# Reading a minibinder's interface with TsaE

The target is the tRNA threonylcarbamoyladenosine biosynthesis protein TsaE, from the Bacteroidota/Chlorobiota group: MEKREKGKGKPKKDVETRRAASSRWEKLFPTETTSPGETRALGERIAAHLTAGDLVALYGDLGAGKTQLAKGIGRGLGVPERDVRSPTFTLVHEHAEGGRLPLYHIDAYRLGDPDELRELGYERYFYGEGVCVVEWPGRIEALLPETAIRLRLSHQGRDKRRIERVEAEGMDG

The starting design is a 68-residue minibinder: MSSPARIELTERVPDRTGEGPVYRVTETLDDGDLLYGIARRHPRNRRRYTIVLVNGSIAIIRLPESAQ

Computed backbone of the complex, before any changes:
Amino acid sequence: MEKREKGKGKPKKDVETRRAASSRWEKLFPTETTSPGETRALGERIAAHLTAGDLVALYGDLGAGKTQLAKGIGRGLGVPERDVRSPTFTLVHEHAEGGRLPLYHIDAYRLGDPDELRELGYERYFYGEGVCVVEWPGRIEALLPETAIRLRLSHQGRDKRRIERVEAEGMDG
Amino acid sequence: MSSPARIELTERVPDRTGEGPVYRVTETLDDGDLLYGIARRHPRNRRRYTIVLVNGSIAIIRLPESAQ
């Protein structure tokens, strides 16, 4: 007990390096999934690297798996999978209770223009104490944080999907 | 209709706060289950509602104009 306890012991693995490990996003992507369950599992792995103030922007056509990936991210944050959804007319869905971090889920396809998001006070979603997931980010591209994690989802036939990191330019959706 | 889950405002309820109209809300989930909530209309945008759902989440929606 009173041994050289101090000279040893507590490795101070720098927790900040996990946040700054954006290169691990590159090693995680591209990824192919073969089922909705695999897409949700990928979302859980993404969530393990997310901290307050992070935003994940999801590009891709209808049915490309954006909502499935959002469900996986939510599950990794402690939000029940069935609670993460994008029903008709919904602009923002806030899941502030019960999880490791709040989840803010935005469907930008339904925004009339970027000013609508400004009227909602989007800063609390983008820069607040939770994680923000934005589907269809094209109309609000100029509002996205520079640090946003941008992912494109593509059909690869049947239940196969390809998920890859992309740059801010050249995105549709 | 190949539409996803639906949100419907059903019954207007008394508003004790004076902050504008309040409605009961039912969301039909993809599996047919119902999720209930209370919606308040935005004071200056009559199409926008803030909904508190019984699961504790909050949804902000914009409905099509019924008069449009």

The site centres on a target strand, L91 to H95, and the loop before it, which carries R85, P87 and F89. Nearby helices supply R82, D83, E116, E119 and L120. The binder's fifth strand pairs with target F89, L91, V92 and E94 through backbone hydrogen bonds, while its acidic residues meet target R82 and R85.

All structures and binding outcomes here are computed, and none is measured. Mutations are always in the binder, and each mutant is built from and compared with the running best, initially the starting design.

## The pairing strand and the sheet behind it

Does E11D+L53Y+R62L damage binding to the target?

Result: It doesn't; predicted binding improves greatly. On the pairing strand, R62 forms a salt bridge with target E116 and a hydrogen bond to the backbone of target R110. L62 gives up both but keeps the backbone bond to target F89 and the packing against L91 and E116. Binder R47 now bridges to E116 and A59 meets target H93, while binder E27 loses target P87 and R48 loses its bridge to E119.

Leucine plausibly suits the nonpolar L91, with R47 supplying the charge. However, Y53, which only grazes target R85 and H93, and the noncontacting D11 may share the credit. All three carry forward in the new running best.

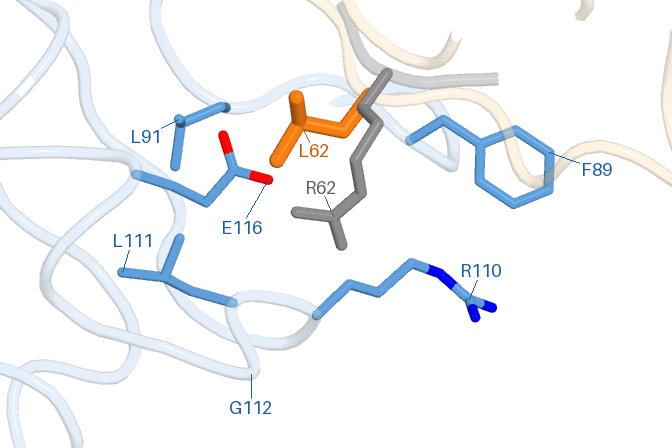
R62L near target F89, L91, R110 and E116, with the old side chain gray, the new one orange and target residues blue. The close-ups each come from a single predicted structure, whose polar contacts are dashed; the description keeps to bonds found in a majority of the models.

Is the T10D+R12K mutant worth pursuing for binding?

Result: No, it is predicted to bind worse. Neither position, in the first strand and the following loop, has a steady target contact before or after. Binder I58 stops packing against target E94, so any effect is presumably indirect.

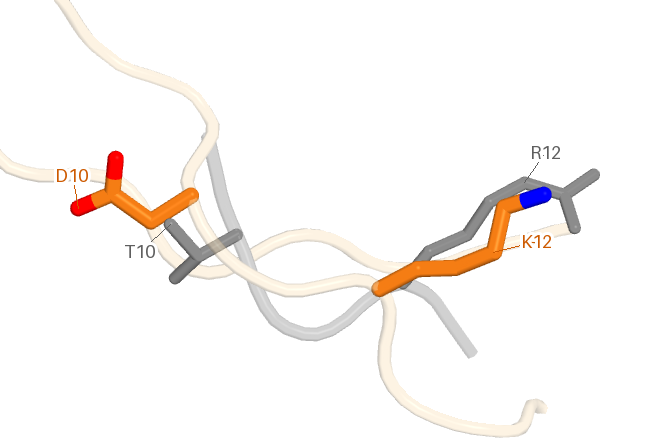
T10D and R12K, with no target residue close enough to draw.

How would I58Y+L63Y change the interaction with the target?

Result: It would weaken it sharply, by prediction. In the running best, I58 bonds to the backbone of target E94 and rests against that residue, while L63 lies against target F89. The mutant has no reliable bound arrangement. Two bulky rings may crowd the pairing strand, though neither can be blamed alone.

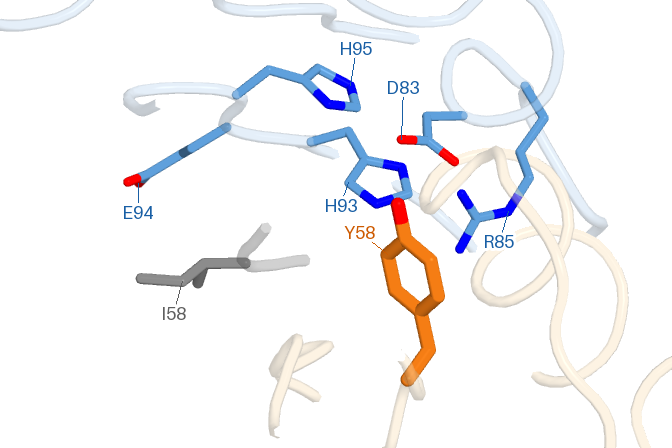
I58Y near target H93, E94 and H95, with the mutant laid onto the earlier design's pose.

## The strand's side chains and the charged flank

Would D33L+G56A+L62T outcompete the running best for the target?

Result: No, it is expected to lose. D33, in the third strand, has a salt bridge with target R82, which L33 merely brushes. T62 keeps its backbone bond but no longer packs against target L91 or E116, and binder R47 loses its bridge to E116. Position 56 skims target E97 either way. Lost charge pairing and lost packing could both contribute.

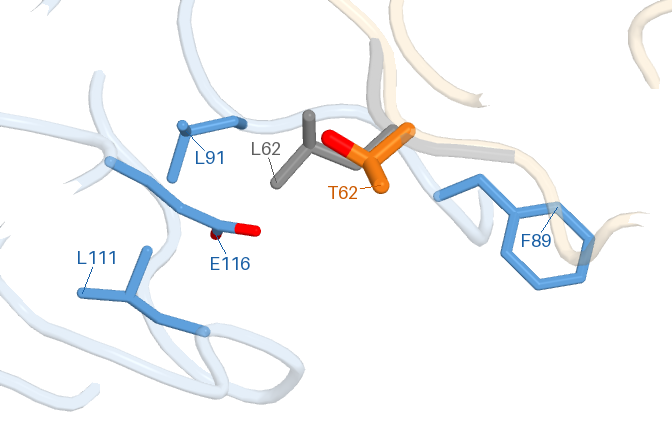
L62T near target F89, L91, L111 and E116.

Should A5L+Y53I+I60N go into an affinity-maturation round?

Result: No; it seems to undermine predicted binding severely, and the mutant cannot be placed with confidence. A5 and Y53 have only glancing contacts beforehand, but I60 bonds to the backbone of target L91 and V92 and packs against V92 and L120. Putting a polar amide on that nonpolar patch is a likely cause, though not an isolated one.

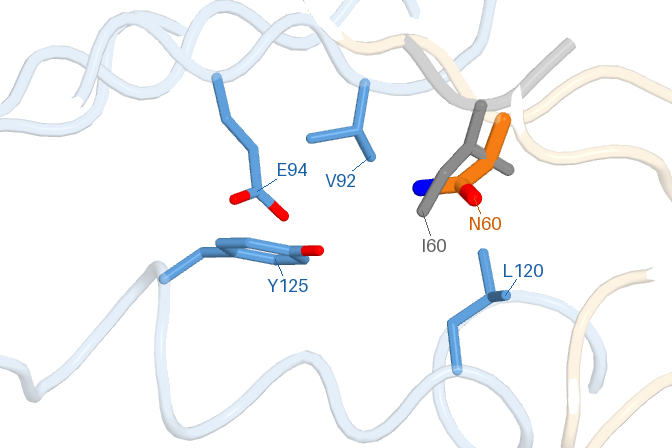
I60N near target V92, E94, L120 and Y125.

Suppose I60K+L62I is introduced. What happens to binding?

Result: Predicted binding decreases. I62 keeps the contacts that leucine makes. K60 retains its backbone bonds and gains a hydrogen bond to target Y125, but loses the packing against V92 and L120 and brings a positive charge close to target R124. Binder R48 regains its bridge to target E119, apparently without making up the loss. Both this mutant and the previous one suggest that position 60 prefers a nonpolar side chain.

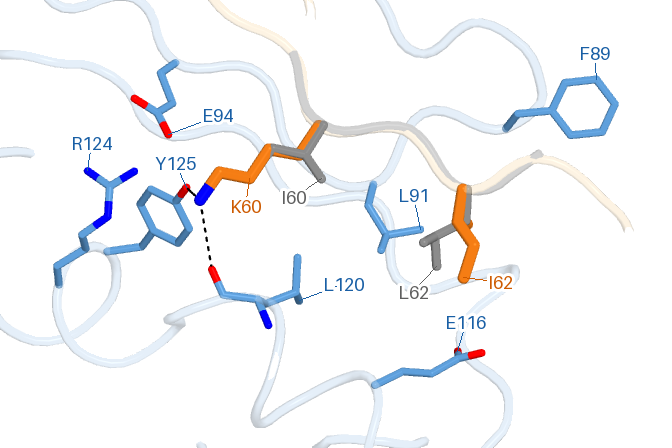
I60K and L62I near target L91, E116, L120, R124 and Y125.

Does E27D+D31I+L62M damage binding to the target?

Result: It does; predicted binding suffers badly, and no dependable pose emerges. In the running best, E27 in the second strand bridges to target R85, and D31 in a loop bridges to R82. The mutations shorten one acid and remove the other, which may loosen the hold on both arginines. Methionine remains nonpolar, but its fit against target L91 cannot be judged.

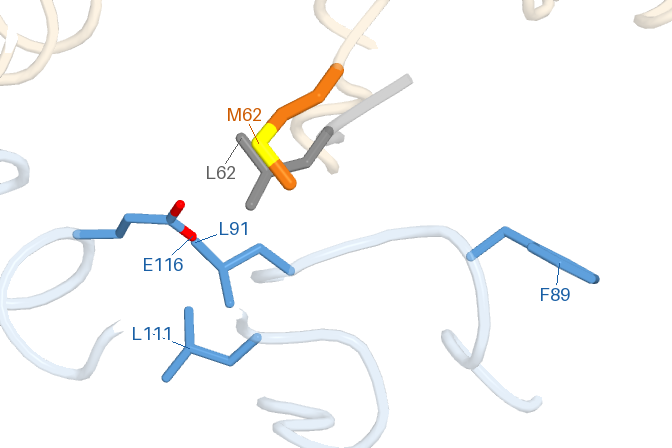
L62M near target F89, L91, L111 and E116.

Is the E27F+N55S+L62S mutant worth pursuing for binding?

Result: No, it binds worse in the model. F27 trades the bridge to target R85 for packing against P87 and F89. In a binder loop, S55 loses asparagine's hydrogen bond to target D83, while S62 still touches target L91 but not E116.

The neighbours rearrange too: binder I7 moves from target P87 to F89, L29 reaches P87, D33 gains a bridge to R85, and D31 loses its bridge to R82. The new nonpolar contacts apparently do not repay the losses.

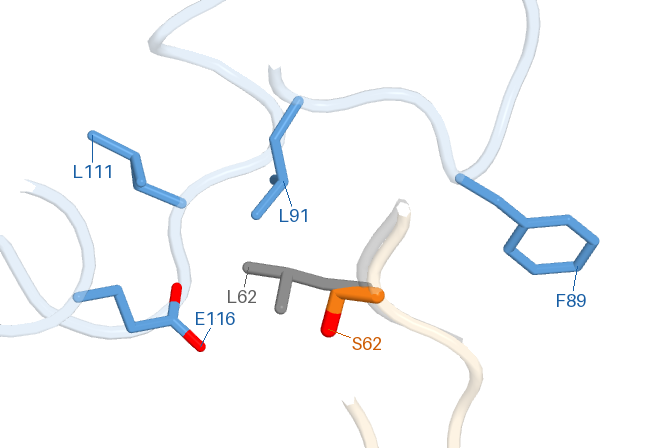
L62S near target F89, L91, L111 and E116.

## The margins of the interface

How would R12K+L35V change the interaction with the target?

Result: It would strengthen it, by prediction. Loop position 12 has no steady target contact, and position 35, in the third strand, only grazes target R85 as either residue. Binder Y53 now packs against target H93. Valine favors strands and might settle the sheet, but that is an inference, and the two mutations are not separated. Both carry forward in the new running best.

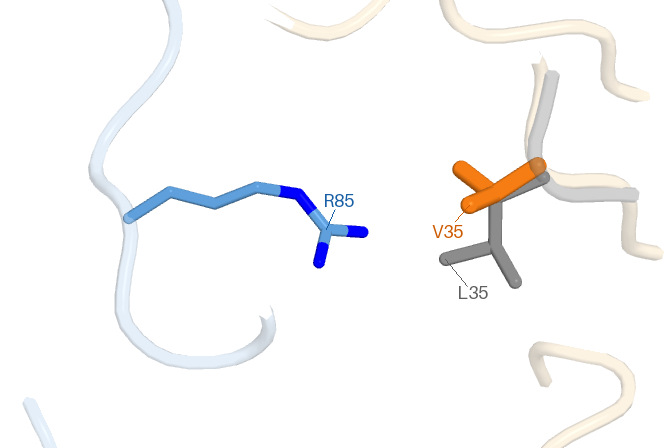
L35V near target R85.

Would E8D+T10D outcompete the running best for the target?

Result: No, it would be expected to lose. Both positions lie in the first strand and lack steady target contacts, yet binder L62 stops packing against target L91. Aspartate is a poor strand former, so two of them may unsettle the sheet that presents the interface.

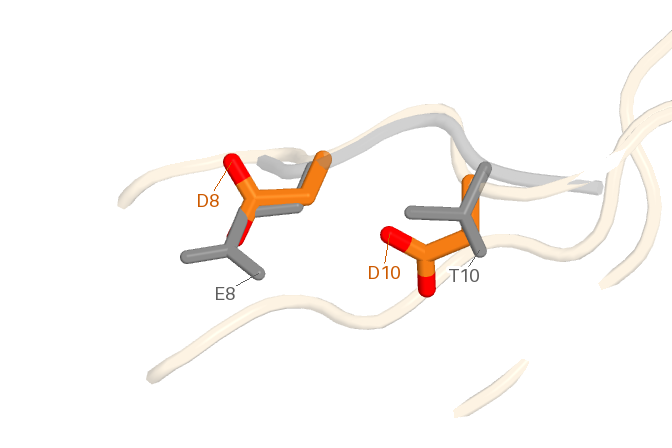
E8D and T10D, with no target residue near enough to show.

Should S3T+P21D go into an affinity-maturation round?

Result: It is optional; predicted binding seems about the same. These loop positions have no steady contact with the target in either form, which fits the neutral outcome. The running best stays as it is.

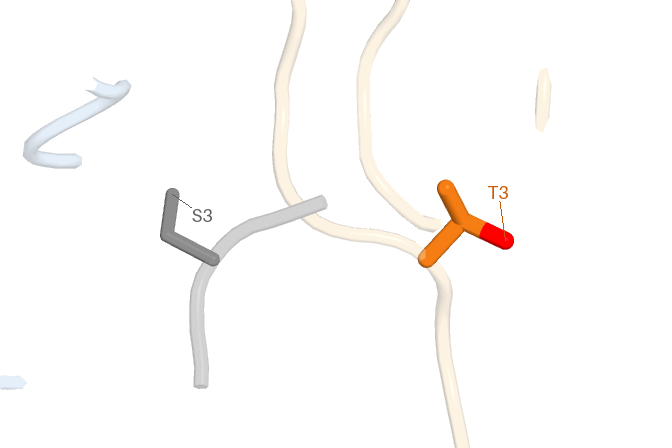
S3T, with the old binder laid onto the new pose and no target residue close enough to draw.

Suppose P14L+G18D+R44K is introduced. What happens to binding?

Result: Binding decreases in the model. All three are loop positions without steady target contacts before or after, so the contacts do not explain the loss. Proline restricts the backbone and glycine permits unusual turns, so replacing them could alter a loop's shape.

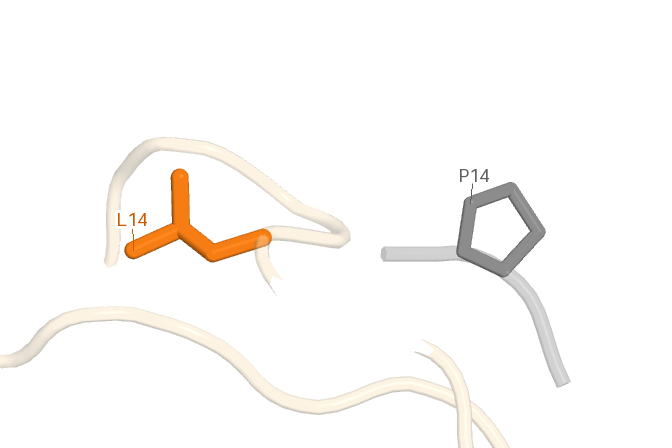
P14L, with the old binder laid onto the new pose and no target residue nearby to draw.

Does P14L+G20P damage binding to the target?

Result: It does; computed binding suffers. Again the old and new loop residues make no steady contact with the target. P14L is shared with the previous mutant, but proline in place of the flexible G20 could also strain the loop.

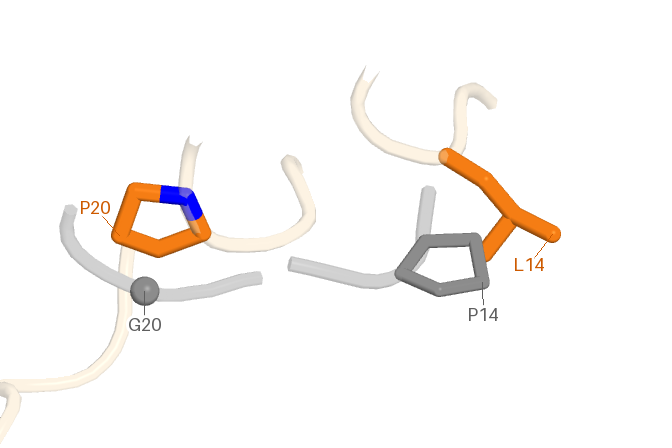
P14L and G20P, with the old binder laid onto the new pose and no target residue in range.

## Around target R85 and F89

Is the M1L+E27L+L62F mutant worth pursuing for binding?

Result: No, it is predicted to bind far worse. L27 packs against target R85 and F89 but cannot form a salt bridge, and binder L29 loses its contact with R85. F62 keeps the backbone bond and the packing against target L91, and adds contact with E116. Position 1 has no steady contact. The missing charge at 27 is a plausible cause, although the larger ring at 62 is not ruled out.

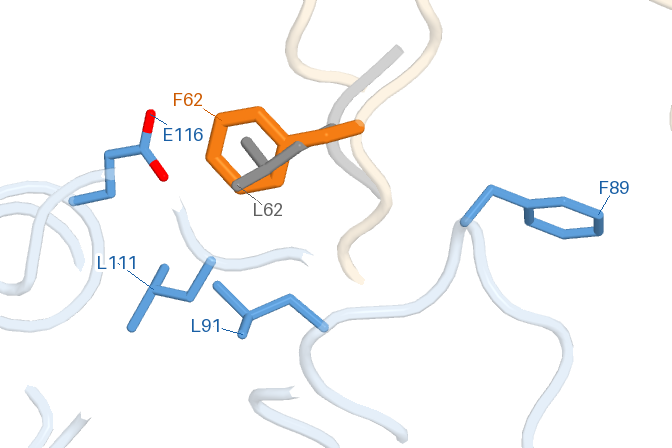
L62F near target F89, L91, L111 and E116.

How would T10D+R44K+S66Y change the interaction with the target?

Result: It is expected to weaken it. Position 10 in the first strand, 44 in a loop and 66 in the tail all lack steady target contacts, and even the large tyrosine gains none. The contacts offer no explanation.

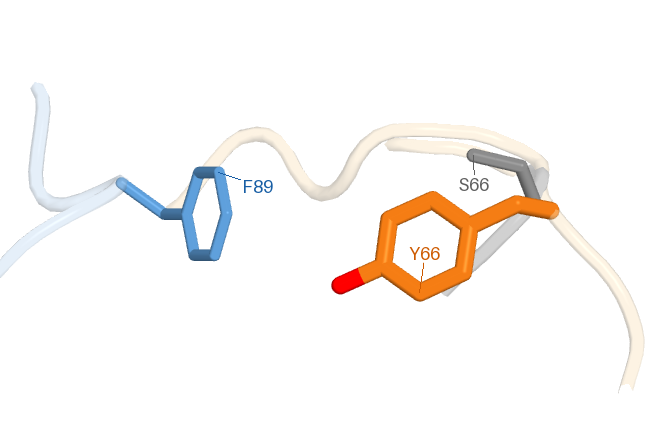
S66Y near target F89.

Would E27D+D33E+R48A outcompete the running best for the target?

Result: No, it is predicted to lose by a wide margin. D27 and E33 keep their bridges to target R85 and R82, but no longer pack against them. In the fourth strand, A48 scarcely reaches target L120, on which arginine's long chain rests.

Binder H42 meets L120 instead, and R44 and N45 form hydrogen bonds with target E119. Meanwhile binder N55 loses target D83, and I60 loses V92. Keeping the charges is apparently not enough when the fit around them shifts.

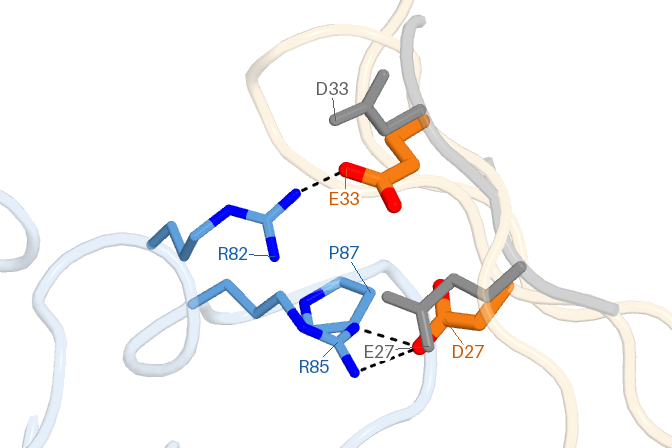
E27D and D33E near target R82, R85 and P87.

Should S2D+I58F+P64I go into an affinity-maturation round?

Result: No; it seems to undermine predicted binding heavily. F58 keeps both the backbone bond and the packing with target E94, and D2, near the binder's N-terminus, only brushes target G63. Just past the pairing strand, I64 loses proline's contact with target F89, and binder I7 loses target P87. A looser grip on this target loop may explain the drop, though both mutants with an aromatic at 58 fare badly.

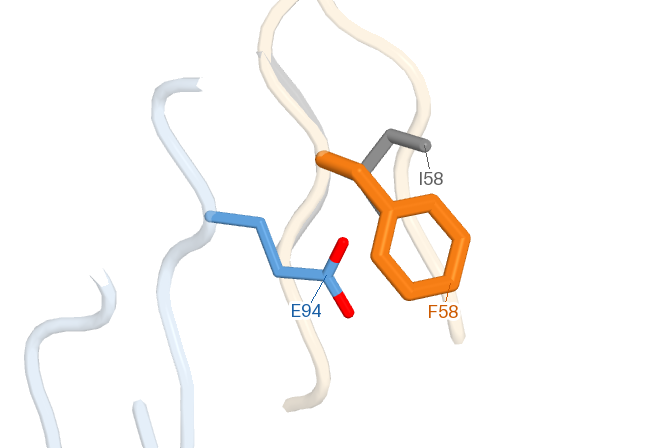
I58F near target E94.

Suppose T10D+R44K is introduced. What happens to binding?

Result: Predicted binding decreases. Neither position has a steady target contact, so the contacts leave this unexplained. The earlier loss with S66Y added evidently does not require the tyrosine. Every mutant containing T10D fares worse, consistent with aspartate disturbing the first strand, but it is never tested alone.

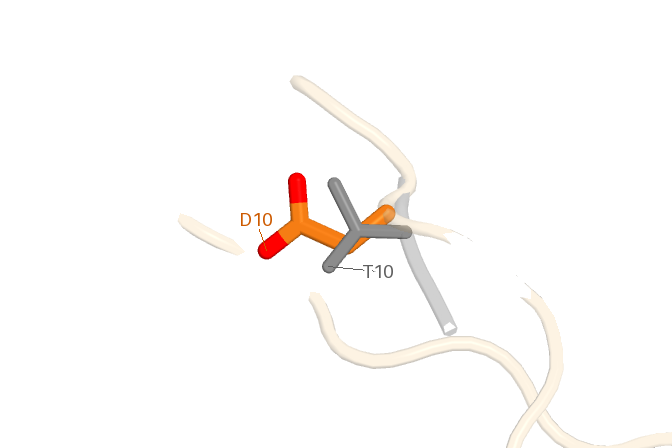
T10D, with no target residue close enough to draw.

## The whole interface

The overall best carries E11D+R12K+L35V+L53Y+R62L: MSSPARIELTDKVPDRTGEGPVYRVTETLDDGDLVYGIARRHPRNRRRYTIVYVNGSIAIILLPESAQ

It is predicted to bind far better than the starting design, with a confidently modelled interface.

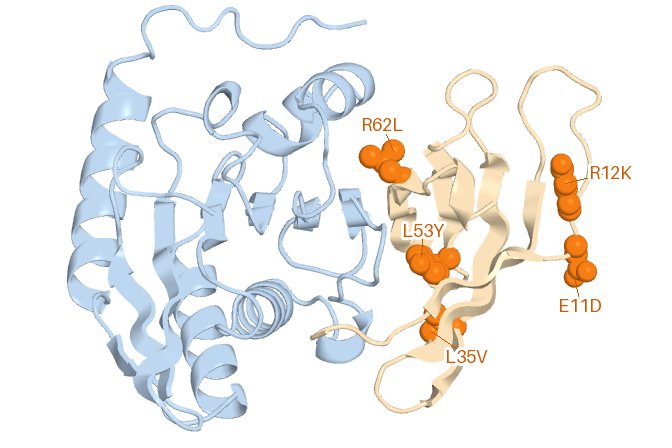
The whole final complex, target pale blue and binder pale orange, with side chains that differ from the start shown as orange spheres.

The predictions favor a binder whose strand pairs with the target backbone from F89 to E94 and carries aliphatic side chains. That means I58 against target E94, I60 against V92 and L120, and L62 against L91, with I61, L63 and P64 gathered around target F89.

Around this strand, they favor binder E27 and D33 facing target R85 and R82, N55 bonding to D83, R47 bridging to E116, R48 resting on L120, and Y53 against H93.

They disfavor polar residues at 60, aromatics at 58 and 63, changes to the charge or length of the acids at 27 and 33, aspartate at 10, and replacing P14 or P64. These changes all come in combinations, so each warning is an inference.